# A nanobody against an Mth938-like protein

An arginine stands out from a helix on the target, a bacterial Mth938-like domain-containing protein. It shares that helix with lysines and hydrophobic side chains, and short strands lie on either side. The binder is a nanobody modelled against this surface. All structures and outcomes here are computational predictions about the interface, and none is a measurement.

Target sequence: MITGYRFGKIVIDGKPFTHDLILIGNEIKPDWWRTESHRLDIEDIRSVIEEAHPTILVLGAGKFGMMKVPEETKNWLTAQGVQLIVETTGKAVKIYNRLSETQNIVGAFHISC

Starting nanobody: QVQLQESGGGLVQAGSSLRLACAATGSSVSDLFVGWYRQAPGKQRGMVAIILTSGQTVYADSVKGRFTISRDNAKNTVYLQMNSLKPEDTATYYCHAFNSDSDEYEDDYDEYWGQGTQVTVSS

Modelled complex:
């Protein structure tokens, strides 16, 4: 459960993290890295989507929402049966907490700009 | 001081439709994440549908294809259109909102609940 967020810091069950990360249910995948920091390519999420088979991916697109999702990534997610939700990370963490109790979801969070 | 007032509940037969309304005061619904939750006796309250500020929607699996959440900014109201109602949909339905203005999250954030409206579906 995400218990806090501010620029450069996300808190999960009271534990602070200062790097981008992915949540799969109760599992934390820390130090999530992307080839382009402000773009979500298929390869940045392929293994997580194939591991978890979520129905929803919640993307925290950074404090100011600067991360972009190319159309090919959106189309690939749709083909995998995944509904993509993109918000600023502060909003995304709230949505993730609301949905994670009853939905099969993955959260991918960019925690800085 | 956001306040939420639900209306539109009632007693209906299975297969009927109802439209719930959640009227907001104190803030624009376009600045809120708004959702409908329901609670049957002896069960935990569960998400039914959420509409995001972007207009994107999420539904519980049990209501997909039957229920539609929508927002009317001019009336400052969020609706839940409930079609093909089943006895299993019998519950108190609550409107819920939380503030989307902050780009930060602590466990202490502004959220608001209505008082609930009863929906009873007879077989």
């Amino acid at each position: 459960m995400i218990t806090g967020y501010r620029f450069g810091k996300i808190v999960i069950d009271g534990k602070p993290f200062t790097h981008d990360l992915i949540l799969i249910g109760n599992e934390i995948k820390p130090d999530w890295w992307r080839t382009e920091s402000h773009r979500l390519d298929i390869e940045d999420i392929r293994s997580v989507i194939e591991e978890a088979h979520p129905t929803i991916l919640v993307l925290g697109a950074g404090k100011f929402g600067m991360m972009k999702v190319p159309e090919e990534t959106k189309n690939w997610l749709t083909a995998q049966g995944v509904q993509l939700i993109v918000e600023t990370t502060g909003k995304a963490v709230k949505i993730y907490n609301r949905l994670s109790e009853t939905q099969n979801i993955v959260g991918a969070f960019h925690i800085s700009c | 001081q956001v306040q939420l007032q639900e209306s539109g509940g009632g007693l209906v037969q299975a297969g009927s439709s109802l439209r719930l309304a959640c009227a907001a005061t104190g803030s624009s619904v376009s600045d809120l994440f708004v959702g409908w939750y329901r609670q049957a006796p002896g069960k935990q309250r569960g998400m039914v549908a959420i509409i995001l500020t972007s207009g994107q929607t999420v539904y519980a699996d049990s209501v997909k294809g039957r229920f539609t959440i929508s927002r009317d900014n001019a009336k400052n109201t969020v609706y839940l259109q409930m079609n093909s109602l089943k006895p299993e949909d019998t519950a108190t339905y609550y409107c819920h909102a939380f503030n989307s203005d902050s780009d930060e999250y602590e466990d202490d954030y502004d959220e608001y609940w209505g008082q609930g409206t009863q929906v009873t579906v007879s077989s």

Residues are numbered sequentially along each chain, without an antibody numbering scheme. The arginine is target R98, and at the start it meets binder H96, F98 and E111. The binder's CDR1 and CDR2 cover target I85, I95 and L99, while CDR3 runs past target K91 and K94 to the strand near the N-terminus. Each trial modifies the running best, initially the starting nanobody, and is compared with it. Replacements always refer to the binder.

## CDR1 and CDR2 at the hydrophobic patch

Trial 1 makes L52Y+Y59V. Binder L52 rests against target I85 and I95, while Y59 only grazes target Q103. Predicted affinity decreases sharply, and the variant cannot be placed reliably on the target. A tyrosine ring may be too bulky for the space between the isoleucines, although the change at 59 could also contribute.

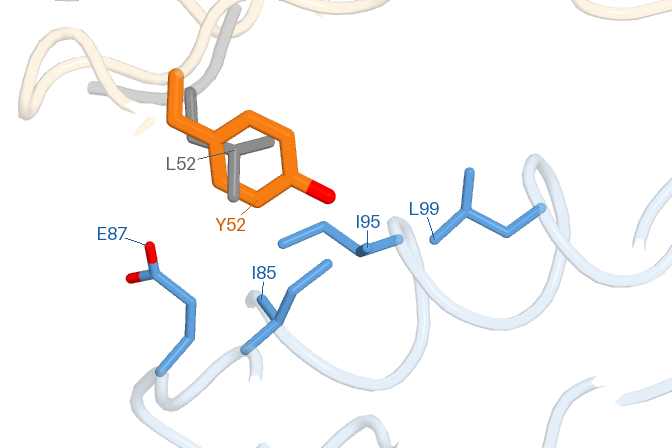
L52Y near target I85, E87, I95 and L99, with the old side chain in gray, the new one in orange and target residues in blue. Here and below, any dashes link polar atoms that lie close in one sampled model; the description keeps to bonds found in a majority of the models.

Trial 2, L52T+S100Y, changes the same leucine along with a CDR3 serine that lies against target K91. The variant scores below the running best. T52 hydrogen-bonds to target E87 instead of touching the isoleucines, and Y100 spreads over target G90, K91 and K94. Binder T53 and S54 gain hydrogen bonds, but binder E104 loses its salt bridge to target K63. The added polar contacts may be a poor exchange for leucine's hydrophobic cover.

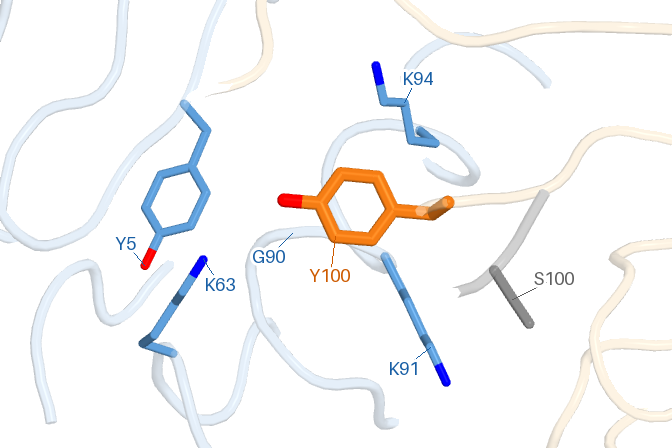
S100Y with target Y5, K63, G90, K91 and K94.

In trial 3 the replacements are Q56A+V58L. Binder Q56 hydrogen-bonds to the backbone of target L84 and leans on I85, and binder V58 touches target L99. The result is a poorer predicted binder. A56 makes no lasting contact, L58 lies against target Q83 and I85, and binder L52 comes away from both isoleucines. Removing the glutamine and enlarging its neighbor probably disturbs the seating of CDR2.

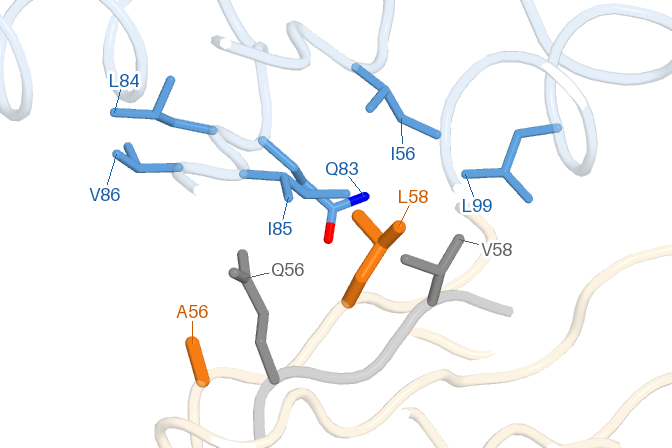
Q56A and V58L with target I56, Q83, L84, I85, V86 and L99.

Trial 4 tests Y59W alone, at the tyrosine that brushes target Q103. The replacement is predicted to be neutral and is not kept. Tryptophan makes the same marginal contact, suggesting that this position is too peripheral for a larger ring to matter.

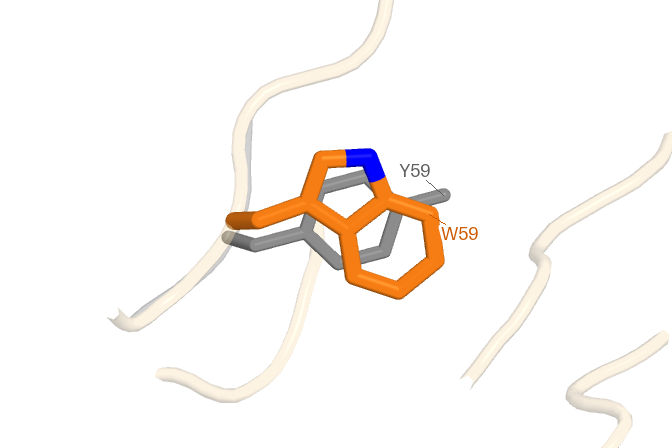
Y59W, with no target residue close enough to be drawn.

Trial 5 combines F33G+S54K. Binder F33, in CDR1, covers target K91 and I95, while S54 just reaches target E87. Predicted affinity decreases. K54 forms a salt bridge with E87 and a hydrogen bond to the backbone of target V86, but G33 has no stable contact. An exposed salt bridge competes with water, and it may not repay the loss of an aromatic ring against isoleucine and the carbon chain of lysine.

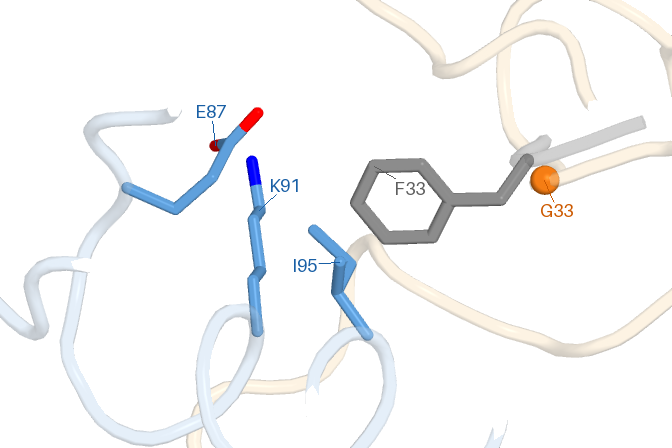
F33G with target E87, K91 and I95.

## CDR3, the basic helix and the N-terminal strand

Trial 6 removes two negative charges with D101N+E111Q. Binder D101 has no consistent partner, whereas E111 forms a salt bridge with target R98. This variant is a better predicted binder and becomes the running best. N101 still lacks a partner, and Q111 only skims R98. Elsewhere, binder M47 and I50 settle against target L99, and binder D110 pairs with target K94. The benefit may come from these indirect adjustments, since contacts at the replaced positions do not explain it.

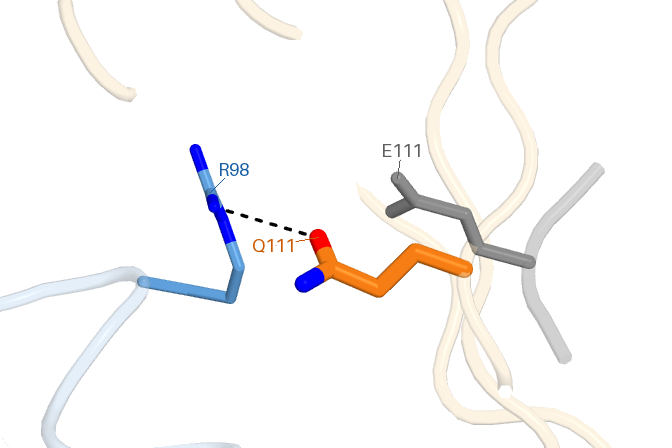
E111Q beside target R98.

Trial 7 makes E106I, at a glutamate in slight contact with target T3. Predicted affinity is essentially unchanged, so the running best stays. Isoleucine touches T3 just as lightly, and the recently gained contacts of binder M47 and D110 disappear. A hydrophobic side chain apparently finds little to bury in this arrangement of the loop.

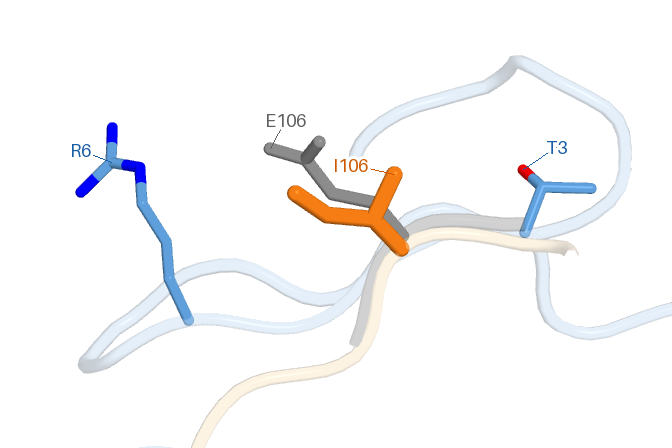
E106I with target T3 and R6.

Trial 8 is Y105R. Binder Y105 lies among target I2, T3, G4, V93 and K94, hydrogen-bonds to target N97 and pairs its backbone with that of target Y5. The variant scores about level with the running best and is not adopted. R105 holds no persistent contact, the pose shifts, and binder S54 gains a hydrogen bond to target E87. The new pose may compensate for the missing tyrosine. A residue with many contacts is not necessarily indispensable.

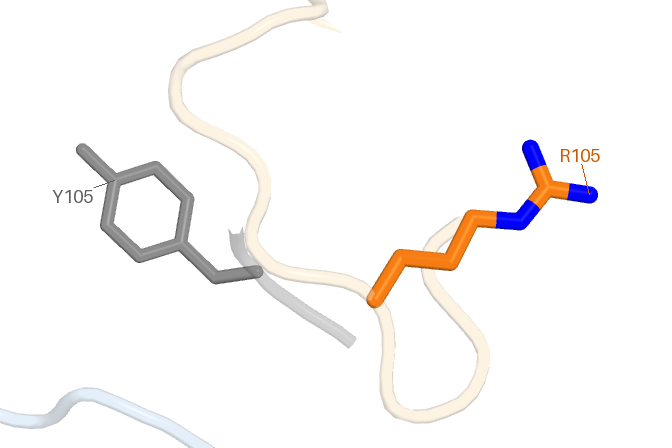
Y105R, with the old binder laid onto the new pose and no target residue near enough to be drawn.

Trial 9 pairs L52F+S100Y, replacing the leucine on target I85 and I95 and the serine beside target K91. The pair is predicted to be strongly deleterious, and no dependable binding pose emerges. Y100 was compatible with a defined pose in trial 2, while both variants with a ring at 52 lack one. Crowding at 52 is therefore the likelier cause, though it is never tested alone.

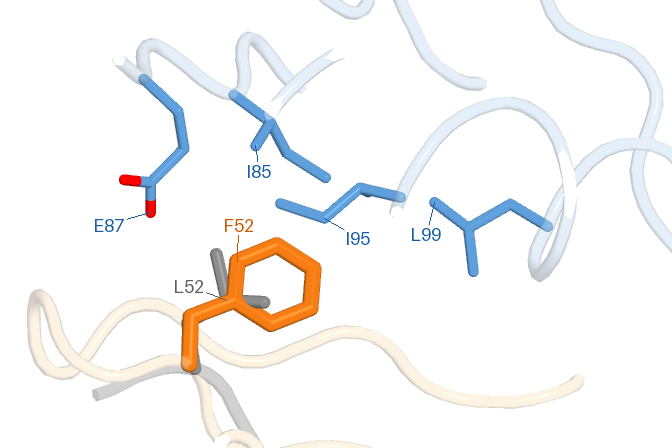
L52F with target I85, E87, I95 and L99.

Trial 10 introduces I50L+S102D. Binder I50 touches target L99, and the backbone of S102 hydrogen-bonds to target K94. Predicted affinity increases, and both replacements are carried forward. L50 keeps the contact with L99. D102 lies against target T88 and K91, hydrogen-bonding to T88 and, through its backbone, to target K63. Binder N101 now supplies a backbone hydrogen bond to K94. An aspartate plausibly suits these lysine-rich surroundings, but the leucine may share the credit.

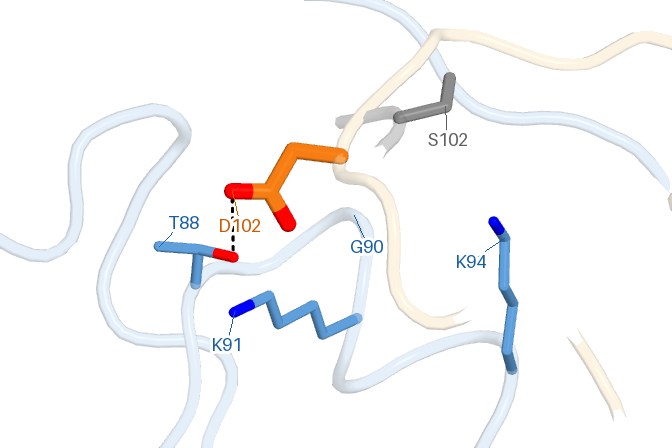
S102D with target T88, G90, K91 and K94.

Trial 11 makes Q111W, where the glutamine has only a glancing contact with target R98. The predicted effect is neutral, and glutamine is retained. W111 lies against target M1 and R98, but other contacts fade, including that of binder F98 with target I95. Tryptophan can stack well on arginine, yet here the gains and losses seem to cancel.

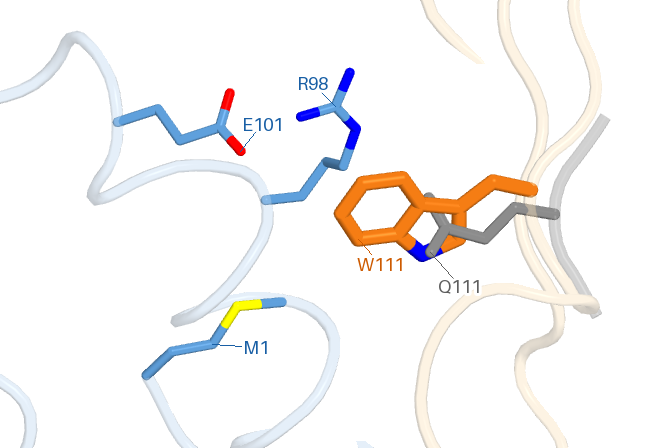
Q111W with target M1, R98 and E101.

In trial 12 the replacements are N99S+E106P. Binder N99 sits at the edge of contact with target K94, as E106 does with target T3 and G4. The variant scores above the running best and takes its place. The backbone of S99 hydrogen-bonds to K94, and that of binder D103 to target K63, while P106 remains only lightly engaged. Proline restricts backbone motion, so the pair may help by shaping CDR3, although their effects cannot be separated.

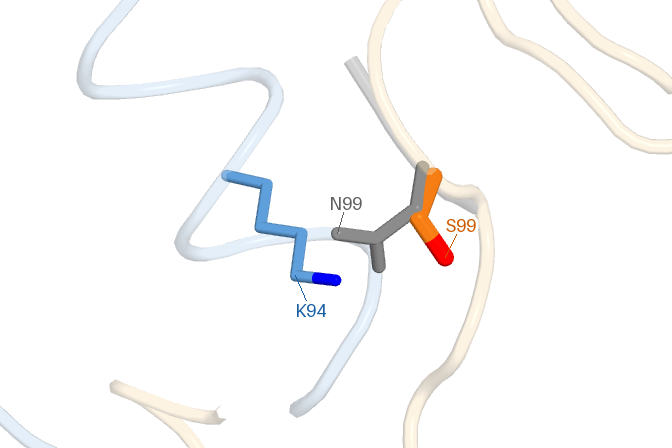
N99S beside target K94.

## The helix face and its polar rim

Trial 13 makes F33T+L50R. Binder F33 covers target K91 and I95, and L50 meets target L99. Predicted affinity decreases steeply, and the model gives no trustworthy placement for the variant. Threonine offers much less hydrophobic surface than phenylalanine, and arginine would bring positive charge to a nonpolar spot near target R98. Either could account for the loss.

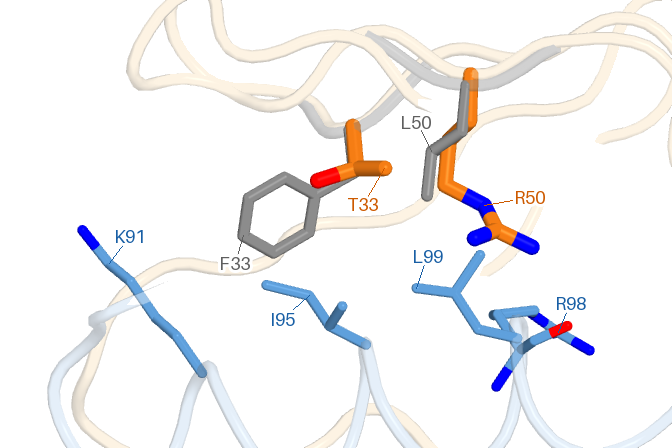
F33T and L50R, laid onto the earlier design's pose, with target K91, I95, R98 and L99.

Trial 14, Q111E, restores the starting residue at a position where glutamine now hydrogen-bonds to target R98. The replacement is predicted to be beneficial and joins the running best. E111 forms a salt bridge with R98, and binder Y37, in the framework, adds a hydrogen bond to the same arginine. Binder T53 and S54 gain hydrogen bonds to target K91 and E87, respectively, while binder L52 leaves target I85.

This single replacement supports pairing R98 with a negative charge. It also suggests that trial 6 owed its gain to D101N, although the surrounding loop has changed since then.

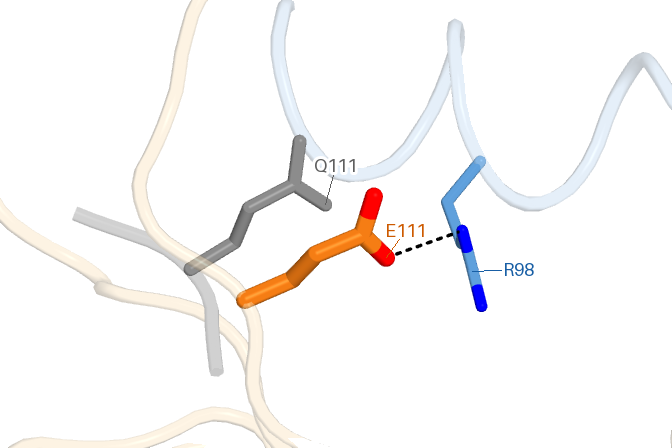
Q111E beside target R98.

Trial 15 combines L50F+S100R. Binder L50 rests on target L99, and S100 lightly brushes target K91 and K94. This is a much poorer predicted binder, with no reliable pose. Phenylalanine may overfill the space that leucine and isoleucine both fit, and arginine would place a positive charge beside the target's lysines.

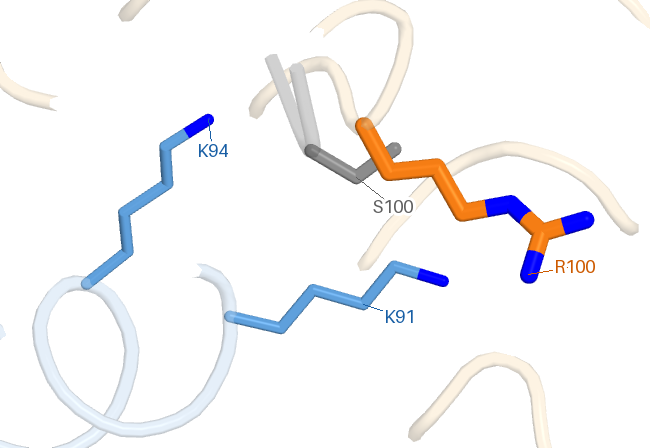
S100R with target K91 and K94.

Trial 16 replaces two aromatic residues through F33M+Y109D. Binder F33 lies on target K91 and I95, and Y109 on target K94. The variant scores below the running best. M33 keeps I95 and exchanges K91 for K94, while D109 finds no regular partner. The hydrogen bonds from binder T53 and S54 are also lost. A nearby lysine does not guarantee an aspartate a salt bridge, and the rings may serve better by covering the lysines' carbon chains.

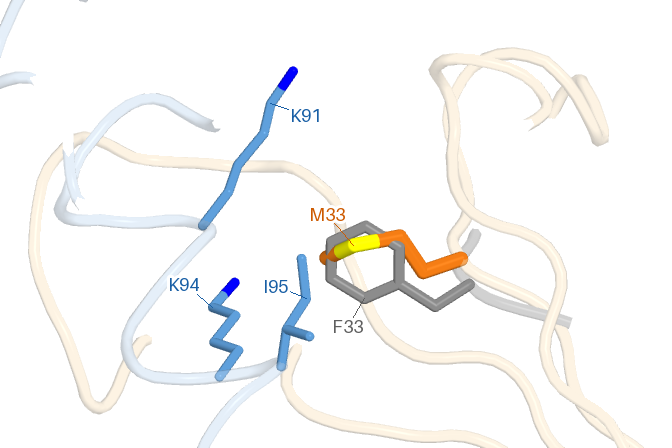
F33M with target K91, K94 and I95.

Trial 17 makes S54R+E104D. Binder S54 hydrogen-bonds to target E87, and E104 pairs backbone to backbone with target Y5. The combination is predicted to be deleterious. R54 forms a salt bridge with E87, and D104 forms one with target K94, but the pairing with Y5 is gone. So are the hydrogen bonds from binder H96 to target R98 and from binder T53 to target K91. The new ion pairs seem to come at the expense of a better overall fit.

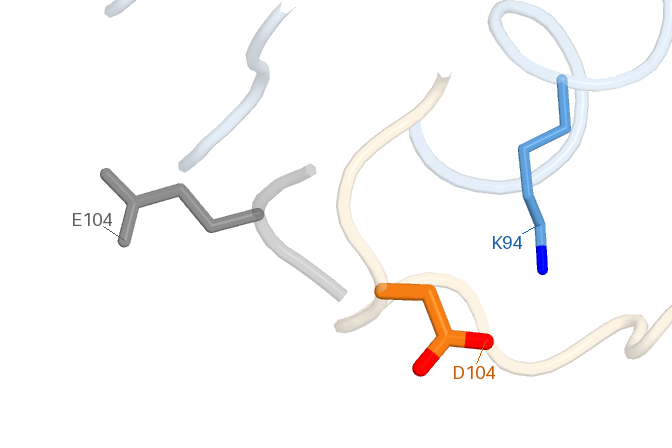
E104D beside target K94, with the old binder laid onto the new pose.

Trial 18 tests S100T+N101V. Binder S100 grazes target K91 and K94, and the backbone of N101 hydrogen-bonds to K94. Predicted affinity decreases greatly, and the running best stands. T100 only brushes K94, and V101 loses steady contact with the target. Both new side chains branch close to the backbone and may disfavor the bend that CDR3 needs here, since the lost contacts alone hardly explain so large an effect.

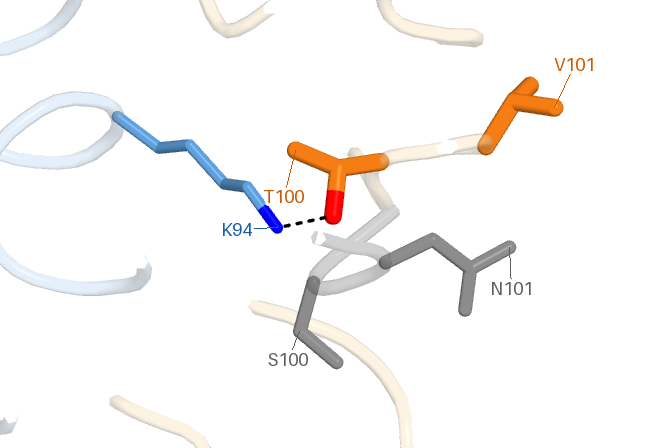
S100T and N101V beside target K94, with the old binder laid onto the new pose.

## What the target wants from a binder

The best design overall comes from trial 14 and carries I50L+N99S+D101N+S102D+E106P relative to the start. It is a far better predicted binder than the starting nanobody, and its interface is modelled with confidence.

Final nanobody: QVQLQESGGGLVQAGSSLRLACAATGSSVSDLFVGWYRQAPGKQRGMVALILTSGQTVYADSVKGRFTISRDNAKNTVYLQMNSLKPEDTATYYCHAFSSNDDEYPDDYDEYWGQGTQVTVSS

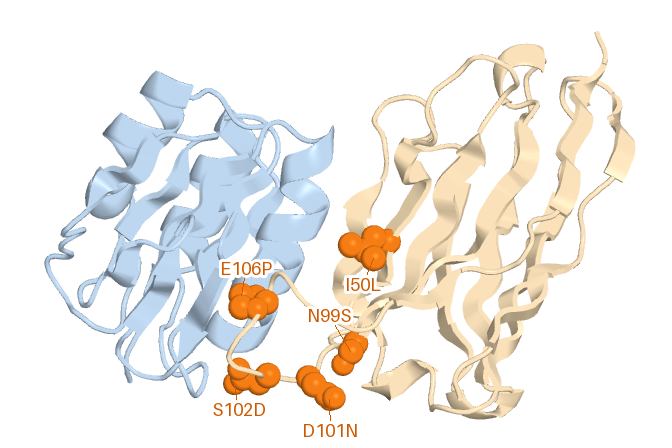
The whole final complex, with the target in pale blue, the binder in pale orange and the side chains that differ from the start as orange spheres.

The predictions favor surrounding target R98 with a glutamate at binder position 111, hydrogen-bonding partners at Y37 and H96, and the ring of binder F98. The preference for glutamate over glutamine has the most direct support, because that replacement is tested alone.

At target I95 and L99, the predictions favor an aromatic ring at binder 33 and medium-sized aliphatic side chains at 50, 52 and 58. Along the polar rim, binder T53 reaches target K91, while S54 and Q56 reach target E87.

In CDR3, they favor small polar residues at 99 to 101, with backbone hydrogen bonds to target K94, and the ring of Y109 against that lysine. In the final model, binder D102 forms a salt bridge with target K63, and the backbone of E104 pairs with target Y5. Binder P106 now occupies the niche among target I2, T3, G4, V93 and K94 where Y105 began. Positions 59 and 105 tolerate the single replacements tried.

The predictions argue against rings at 50 or 52, giving up the ring at 33, long basic side chains at 50, 54 or 100, and larger or branched residues at 100 and 101. These cautions come from paired replacements, so each is an inference. Throughout, an added salt bridge appears worthwhile only when the hydrophobic contacts and the fit of CDR3 survive it.